The target is a YhcH/YjgK/YiaL family protein from the PVC group.

Target sequence: MILDRLEQASRWIDLHPRFESAFNFLLRSNLENMAPGRYEIESDRIYAMVGQDMGRGREASPLETHQDYIDIQYVIEGDEWIGWDCVGPHLQVRESYDPSRDIMFFKNAPASWVHVPPGCFALLFPEDAHAPLAGQGPVRKVVVKVALK

Starting minibinder sequence: GRGYRVALLRRLEDLRDYVSESLYEAVRESLERFGYDPSDYAYGVVKRRDLLEFLEDLGLLPINPENPEYNFFTWEEGDVIVVVFPRPALERYR

The predicted pose of the binder on its target:
Amino acid sequence: MILDRLEQASRWIDLHPRFESAFNFLLRSNLENMAPGRYEIESDRIYAMVGQDMGRGREASPLETHQDYIDIQYVIEGDEWIGWDCVGPHLQVRESYDPSRDIMFFKNAPASWVHVPPGCFALLFPEDAHAPLAGQGPVRKVVVKVALK
Amino acid sequence: GRGYRVALLRRLEDLRDYVSESLYEAVRESLERFGYDPSDYAYGVVKRRDLLEFLEDLGLLPINPENPEYNFFTWEEGDVIVVVFPRPALERYR
């Protein structure tokens, strides 16, 4: 898992061929005024979910993973906390992998809790089990999905 | 089974009778800033240990963030949790 400020995105761009396009989307001057919804940056290989979500606290936020996509979760406004754990044999499956949604859920409490302030992003690979929206109240965020392959 | 206490409230201002002023203001200011209409929601005040049973009794678990009728917010101060949830969920709470 990587946590950094958006202005530091150049540190991480070389980790994946599609990261430059993904971070360029987040750097758009009109980002904060974009309507909620799905935006295709490069077909289904890079897309963004722009929206306002409901923080549900730590107890109600289960660990999830993705297999086909990397998440760049950028916080515009609100109180975002993300639970984190390393995918491994210690994790107990709650809901088996659903290929139509690219998601799997776990029963375990996260090993760590990370505050993602406004202006920051969390970079989450398939090995990063994460429990998003674990803060208080509403959160404005952009989730950029980057296909691994 | 209901083995816990909850304050079930129909109006945002009713929170003042159950939570600190600072927690009430945190909820009120956040809903206003993010454009949520308080009249679309109901309010619950529970202890932290009772949160998950309360959410289950409301039919809000497992989480379904893609469907607004089943989405909810929480705020907390110490052991006290405020749940802001869609008003239709009250019909499921019996």

All structures and binding effects described here are computed predictions, not laboratory measurements.

## Variant 1

The binder's loop residue Tyr36 hydrogen-bonds to target Gln52 and rests against Gln52, Met54 and Pro138. What happens with phenylalanine in place of Tyr36?

Prediction: The variant ranks far worse, so the starting sequence remains the working design. Phe36 touches only target Met54, and contacts rearrange elsewhere. Losing the hydroxyl that bonds to Gln52 may unsettle this particular design.

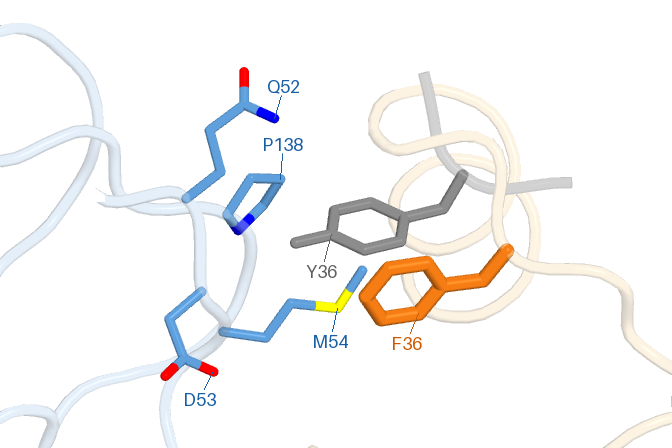
Phenylalanine (orange) in place of binder Tyr36 (gray), with target Gln52, Asp53, Met54 and Pro138 in blue. Only one of the repeated predictions is pictured each time, with dashes for its possible hydrogen bonds; the text follows the consensus of the predictions, so the two can differ.

## Variant 2

Tyr41, on the binder's second strand, lies against target Met54. How does lysine in place of Tyr41 fare?

Prediction: The predicted effect is negative, and tyrosine stays. Lys41 finds no lasting contact with the target. A flexible, charged chain is probably a poorer partner for nonpolar methionine than an aromatic ring.

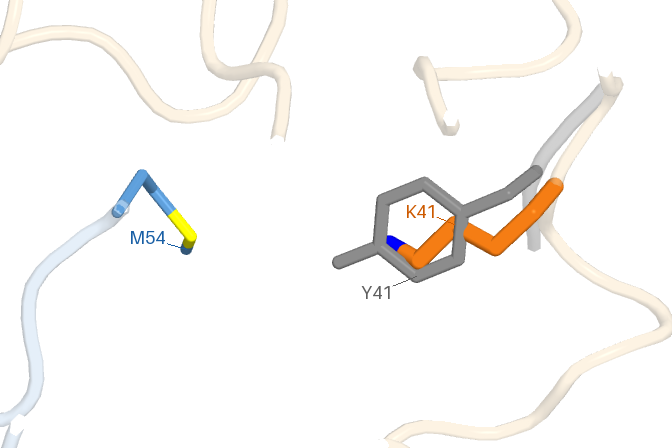
Lysine in place of binder Tyr41, with target Met54.

## Variant 3

Arg33, on the binder's second helix, forms a salt bridge with target Glu77. What does histidine in place of Arg33 do?

Prediction: The swap is predicted to be helpful and enters the working design. His33 still touches Glu77, now with a hydrogen bond. A shorter, less flexible side chain may serve this acid well without needing a full positive charge.

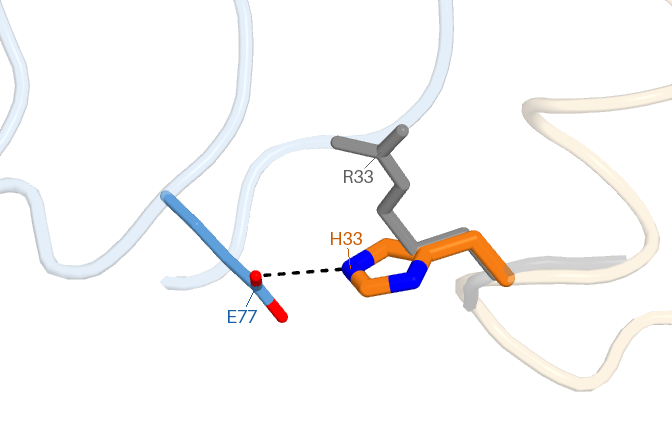
Histidine in place of binder Arg33, with target Glu77.

## Variant 4

With His33 present, binder Tyr36 hydrogen-bonds to target Gln52 and touches Gln52 and Pro138. How does phenylalanine in place of Tyr36 fare here?

Prediction: It ranks worse and is set aside. Phe36 meets target Met54 and Pro138 but leaves Gln52, suggesting that the hydroxyl helps hold the ring beside that glutamine in this setting.

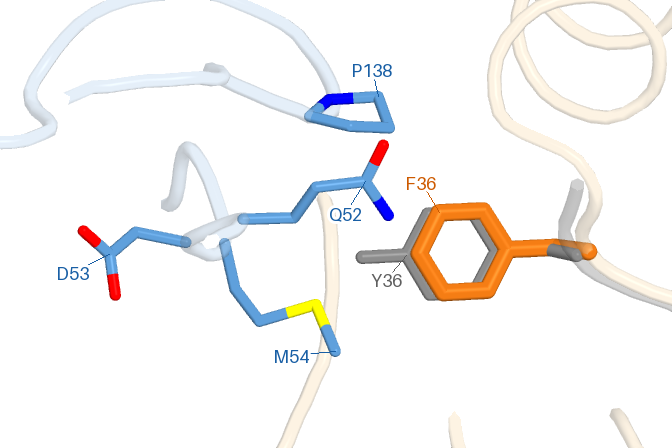
Phenylalanine in place of binder Tyr36, with target Gln52, Asp53, Met54 and Pro138.

## Variant 5

Trp75, on the binder's third strand, covers target Gln136, Gly137 and Pro138. What follows from phenylalanine in place of Trp75?

Prediction: This swap is predicted to be harmful, so tryptophan remains. Phe75 reaches only Gly137. The smaller ring probably cannot span the stretch that the broad indole covers.

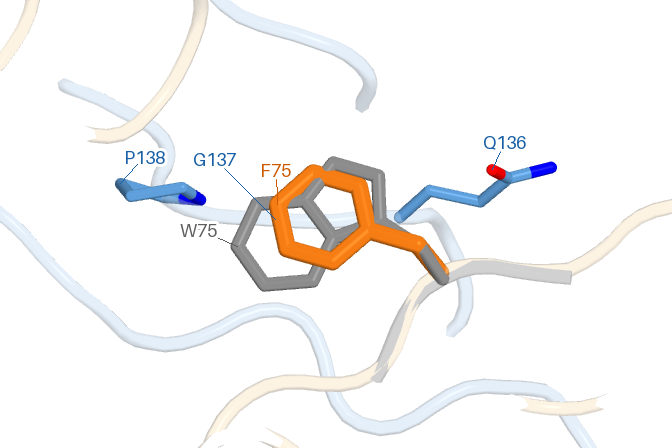
Phenylalanine in place of binder Trp75, with target Gln136, Gly137 and Pro138.

## Variant 6

The binder's loop residue Phe72 sits against target Arg56 and Ala60. What is the effect of valine in place of Phe72?

Prediction: The predicted effect is strongly negative, and the swap is dropped. The binder cannot be placed reliably, leaving its contacts unknown. Valine plausibly lacks the reach and flat face needed to lie along the arginine.

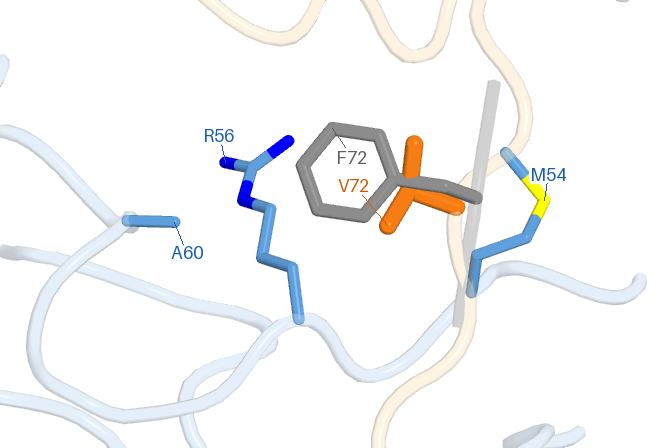
Valine in place of binder Phe72, with target Met54, Arg56 and Ala60.

## Variant 7

Leu52, on the binder's third helix, touches target Glu59 and Ala60, while binder Trp75 covers target Gln136 through Pro138. What comes of lysine in place of Leu52 together with glutamate in place of Trp75?

Prediction: The pair ranks far worse, and neither swap is kept. No dependable bound arrangement emerges. Both put charge where a largely nonpolar side chain meets the target, so either or both could be responsible.

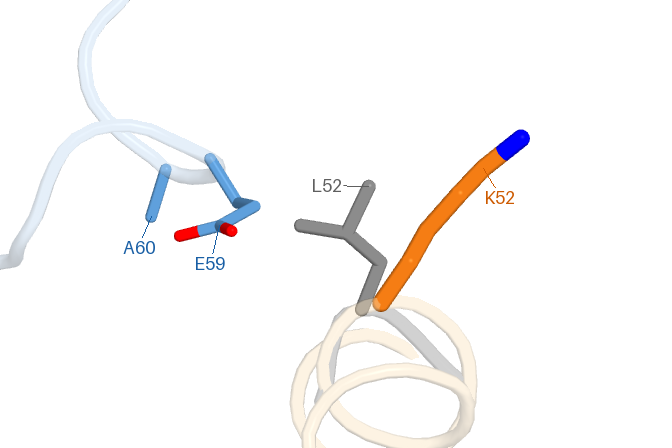
Lysine in place of binder Leu52, overlaid on the earlier design's pose, with target Glu59 and Ala60.

## Variant 8

The binder's loop residue Pro62 only grazes target Glu95. How does leucine in place of Pro62 rank?

Prediction: It ranks worse, and proline stays. Leu62 brushes target Arg56, while binder Ile63 moves from the target's Arg56 and Pro62 to its Arg94, Glu95 and Phe105. The binder's rigid proline may matter mainly for positioning its neighbour.

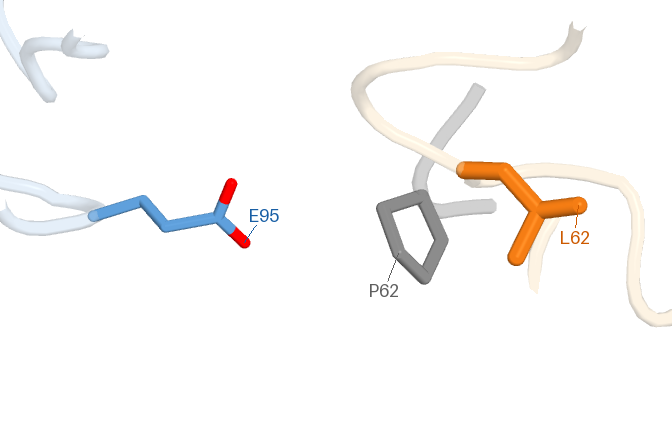
Leucine in place of binder Pro62, with target Glu95.

## Variant 9

Binder Phe72 leans on target Arg56 and Ala60. What does glutamine in place of Phe72 bring?

Prediction: The swap is predicted to be very harmful and is discarded. Gln72 makes only glancing contact with target Met54, Gly55 and Arg56. A flexible polar amide seems unable to reproduce the ring's close fit.

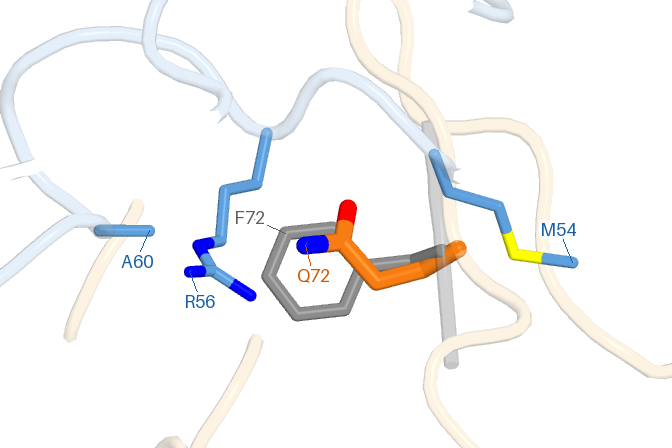
Glutamine in place of binder Phe72, with target Met54, Arg56 and Ala60.

## Variant 10

Glu76, on the binder's third strand, touches target Gln136, shares a backbone hydrogen bond with it, and lies near the like charge of target Glu59. What happens with glutamine in place of Glu76?

Prediction: The variant ranks far worse, so glutamate remains. The binder's placement becomes uncertain. Removing the charge might be expected to ease repulsion while sparing the backbone bond, so the contacts do not explain this result.

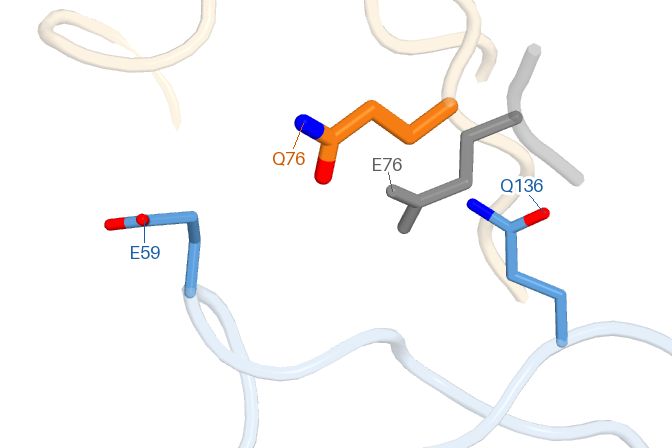
Glutamine in place of binder Glu76, with target Glu59 and Gln136.

## Variant 11

Phe34, on the binder's second helix, nestles among target Gln52, Glu77 and Pro138, with a backbone hydrogen bond to Gln52. How does tyrosine in place of Phe34 fare?

Prediction: Its predicted effect is strongly negative, and phenylalanine stays. The binder shifts: its Tyr34 and Trp75 meet target Met54, and its Tyr36 loses target Gln52 and Pro138. The original site may have no room for the added hydroxyl.

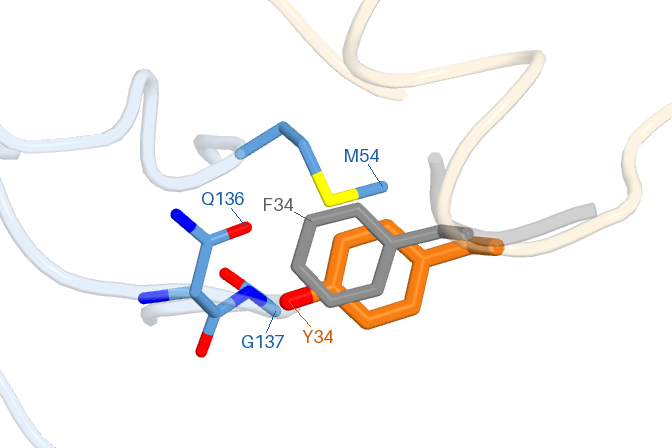
Tyrosine in place of binder Phe34, with the old binder overlaid on the new pose and target Met54, Gln136 and Gly137 drawn.

## Variant 12

Binder Tyr36 bonds to target Gln52 and touches Pro138. Thr74, on the binder's third strand, pairs backbone to backbone with target Gly55 and Gly137, touches Arg56, and hydrogen-bonds to the backbone of Arg56 and Gly57. What results from phenylalanine in place of Tyr36 plus histidine in place of Thr74?

Prediction: The pair ranks better, and both swaps join the working design. Phe36 touches Gln52 and Pro138 without the hydrogen bond. His74 keeps the backbone pairing and lies against Arg56 and Gly57, giving up threonine's bonds to them. Binder Leu51 gains contact with target Glu59, while binder Trp75 loses target Gln136.

Phe36 alone ranks worse on the same background in variant 4, so His74 appears to make the difference, perhaps by laying its ring along the target loop. Its effect without Phe36 is untested.

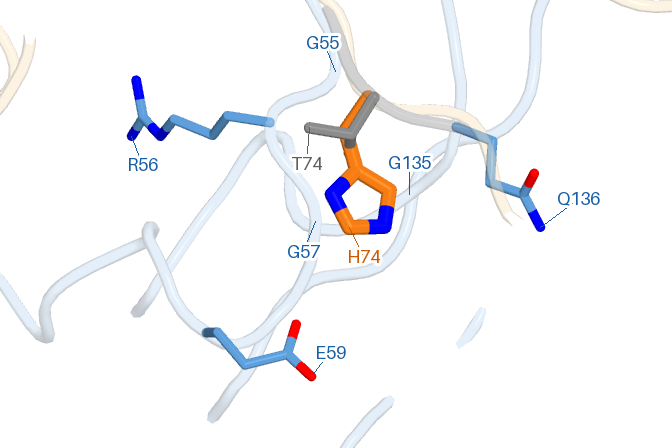
Histidine in place of binder Thr74, with target Gly55, Arg56, Gly57 and Gln136.

## Variant 13

Binder Phe72 still contacts target Arg56 and Ala60. What is the effect of arginine in place of Phe72?

Prediction: The variant ranks far worse and is dropped. Arg72 merely skims target Met54, Gly55, Arg56 and Ala60, and binder Leu51 loses target Glu59. Repulsion from Arg56 may contribute, but the valine and glutamine results point to the missing ring as the shared cause.

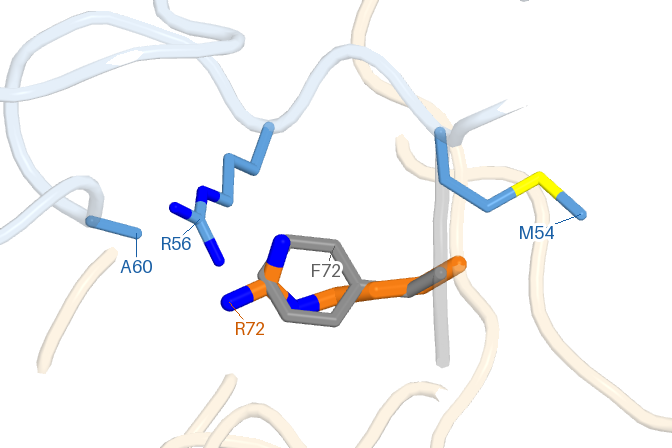
Arginine in place of binder Phe72, with target Met54, Arg56 and Ala60.

## Variant 14

In the binder's loops, Phe36 touches target Gln52 and Pro138, and Pro65 lightly brushes target Arg56. What follows from aspartate in place of Phe36 with lysine in place of Pro65?

Prediction: Together they are predicted to be very harmful, and neither is retained. The complex has no trustworthy geometry. Aspartate removes a nonpolar surface and lysine may loosen a loop, but their effects cannot be separated.

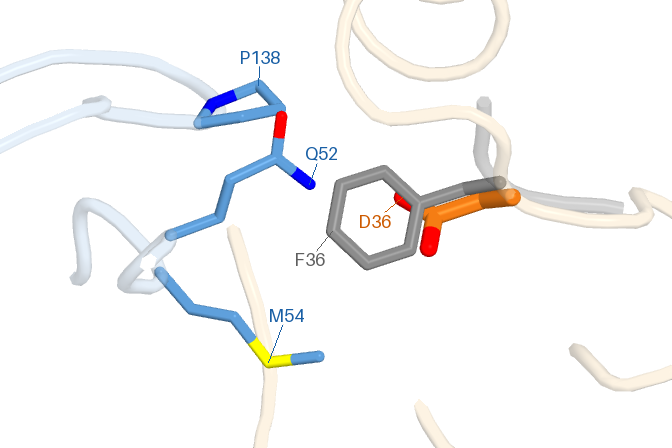
Aspartate in place of binder Phe36, overlaid on the earlier design's pose, with target Gln52, Met54 and Pro138.

## Variant 15

The binder's loop residue Glu66 has no persistent target partner, while its His74 pairs with the backbone of target Gly55 and Gly137 and touches Arg56 and Gly57. How do aspartate in place of Glu66 and valine in place of His74 fare?

Prediction: The predicted effect is strongly negative, leaving the working design unchanged. Where the binder sits is unresolved. Valine offers neither histidine's ring nor threonine's hydroxyl, which makes it a plausible cause, but Asp66 cannot be ruled out.

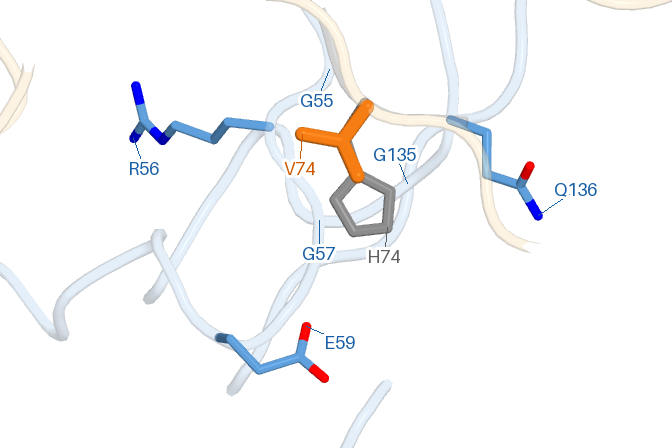
Valine in place of binder His74, overlaid on the earlier design's pose, with target Gly55, Arg56, Gly57 and Gln136.

## Variant 16

Binder Glu76 rests on target Gln136, with a backbone hydrogen bond to it, near target Glu59. What does aspartate in place of Glu76 do?

Prediction: It ranks worse, so glutamate stays. Asp76 keeps the backbone bond and adds a hydrogen bond to Gln136 but no longer packs against it, while binder Ile63 gains target Ala60. Glutamate's length may matter, though the glutamine result shows that length alone is insufficient.

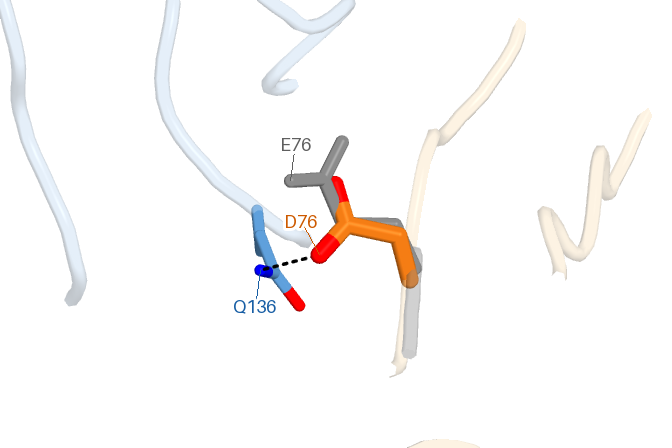
Aspartate in place of binder Glu76, with target Gln136.

## Variant 17

Binder Tyr41 now makes only faint contact with target Met54. What happens with methionine in place of Tyr41?

Prediction: This swap is predicted to be very harmful and is left out. Met41 holds no stable target contact, and binder Ile63 loses the target's Pro62. These small changes hardly explain the drop. As lysine also ranks worse here, tyrosine may support the binder's own structure.

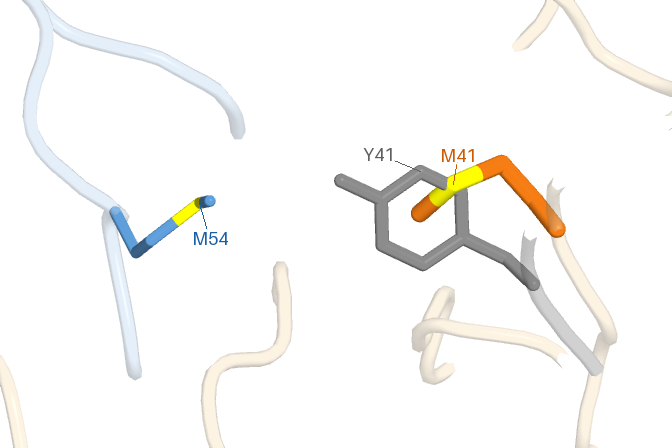
Methionine in place of binder Tyr41, with target Met54.

## Variant 18

Phe73, on the binder's third strand, presses against target Met54, Gly137 and Pro138. How does methionine in place of Phe73 fare?

Prediction: The predicted effect is positive, and the swap is kept. Met73 retains Met54 and Pro138 but not Gly137, and binder Phe36 now reaches target Met54. A flexible nonpolar chain may let its neighbours settle more closely around that residue.

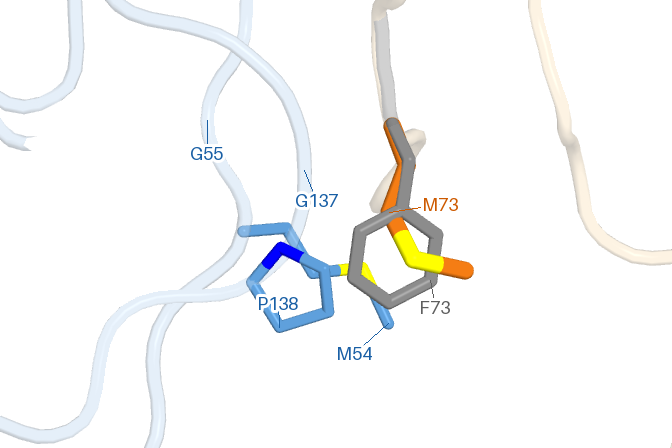
Methionine in place of binder Phe73, with target Met54, Gly55, Gly137 and Pro138.

## What the target wants

Variant 18 is the best design overall and ranks far better than the start. It carries His33, Phe36, Met73 and His74, and its interface is predicted with confidence.

Final sequence: GRGYRVALLRRLEDLRDYVSESLYEAVRESLEHFGFDPSDYAYGVVKRRDLLEFLEDLGLLPINPENPEYNFMHWEEGDVIVVVFPRPALERYR

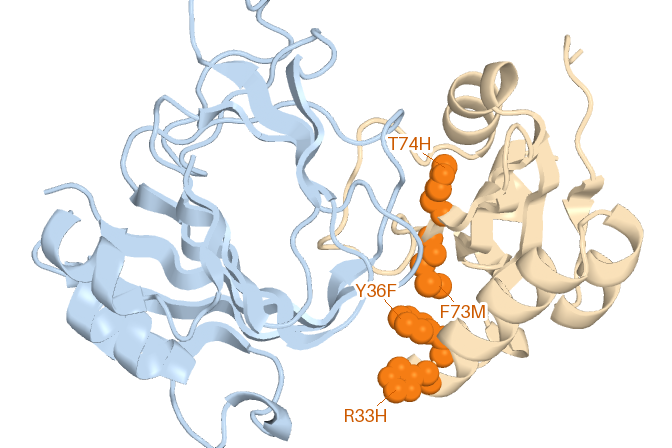
The final complex, with the target pale blue, the binder pale orange and side chains that differ from the start as orange spheres.

The predictions favor a binder strand whose backbone at position 74 pairs with target Gly55 and Gly137. Along it they prefer flexible, nonpolar methionine at 73 against target Met54 and Pro138, histidine at 74 against Arg56 and Gly57, broad tryptophan at 75 over Gly137 and Pro138, and glutamate at 76 beside Gln136.

Around that strand, they favor phenylalanine at binder position 72 against target Arg56 and Ala60, and at 34 among target Gln52, Glu77, Pro138 and Arg140. Phenylalanine at 36 is favored only alongside His74; otherwise tyrosine ranks better. Histidine at 33 supplies a hydrogen bond to target Glu77. Binder Arg48 forms a salt bridge with target Glu59, which binder Leu51 and Leu52 also touch, though none of these three is tested alone.

The predictions argue against smaller or polar side chains at binder position 72, a smaller ring at 75, an added hydroxyl at 34, and shortening or neutralizing Glu76. Charge at 36, 52 or 75 and valine at 74 look unfavorable, but only on the evidence of paired swaps. They also favor keeping the binder's Tyr41 and Pro62, however little these touch the target.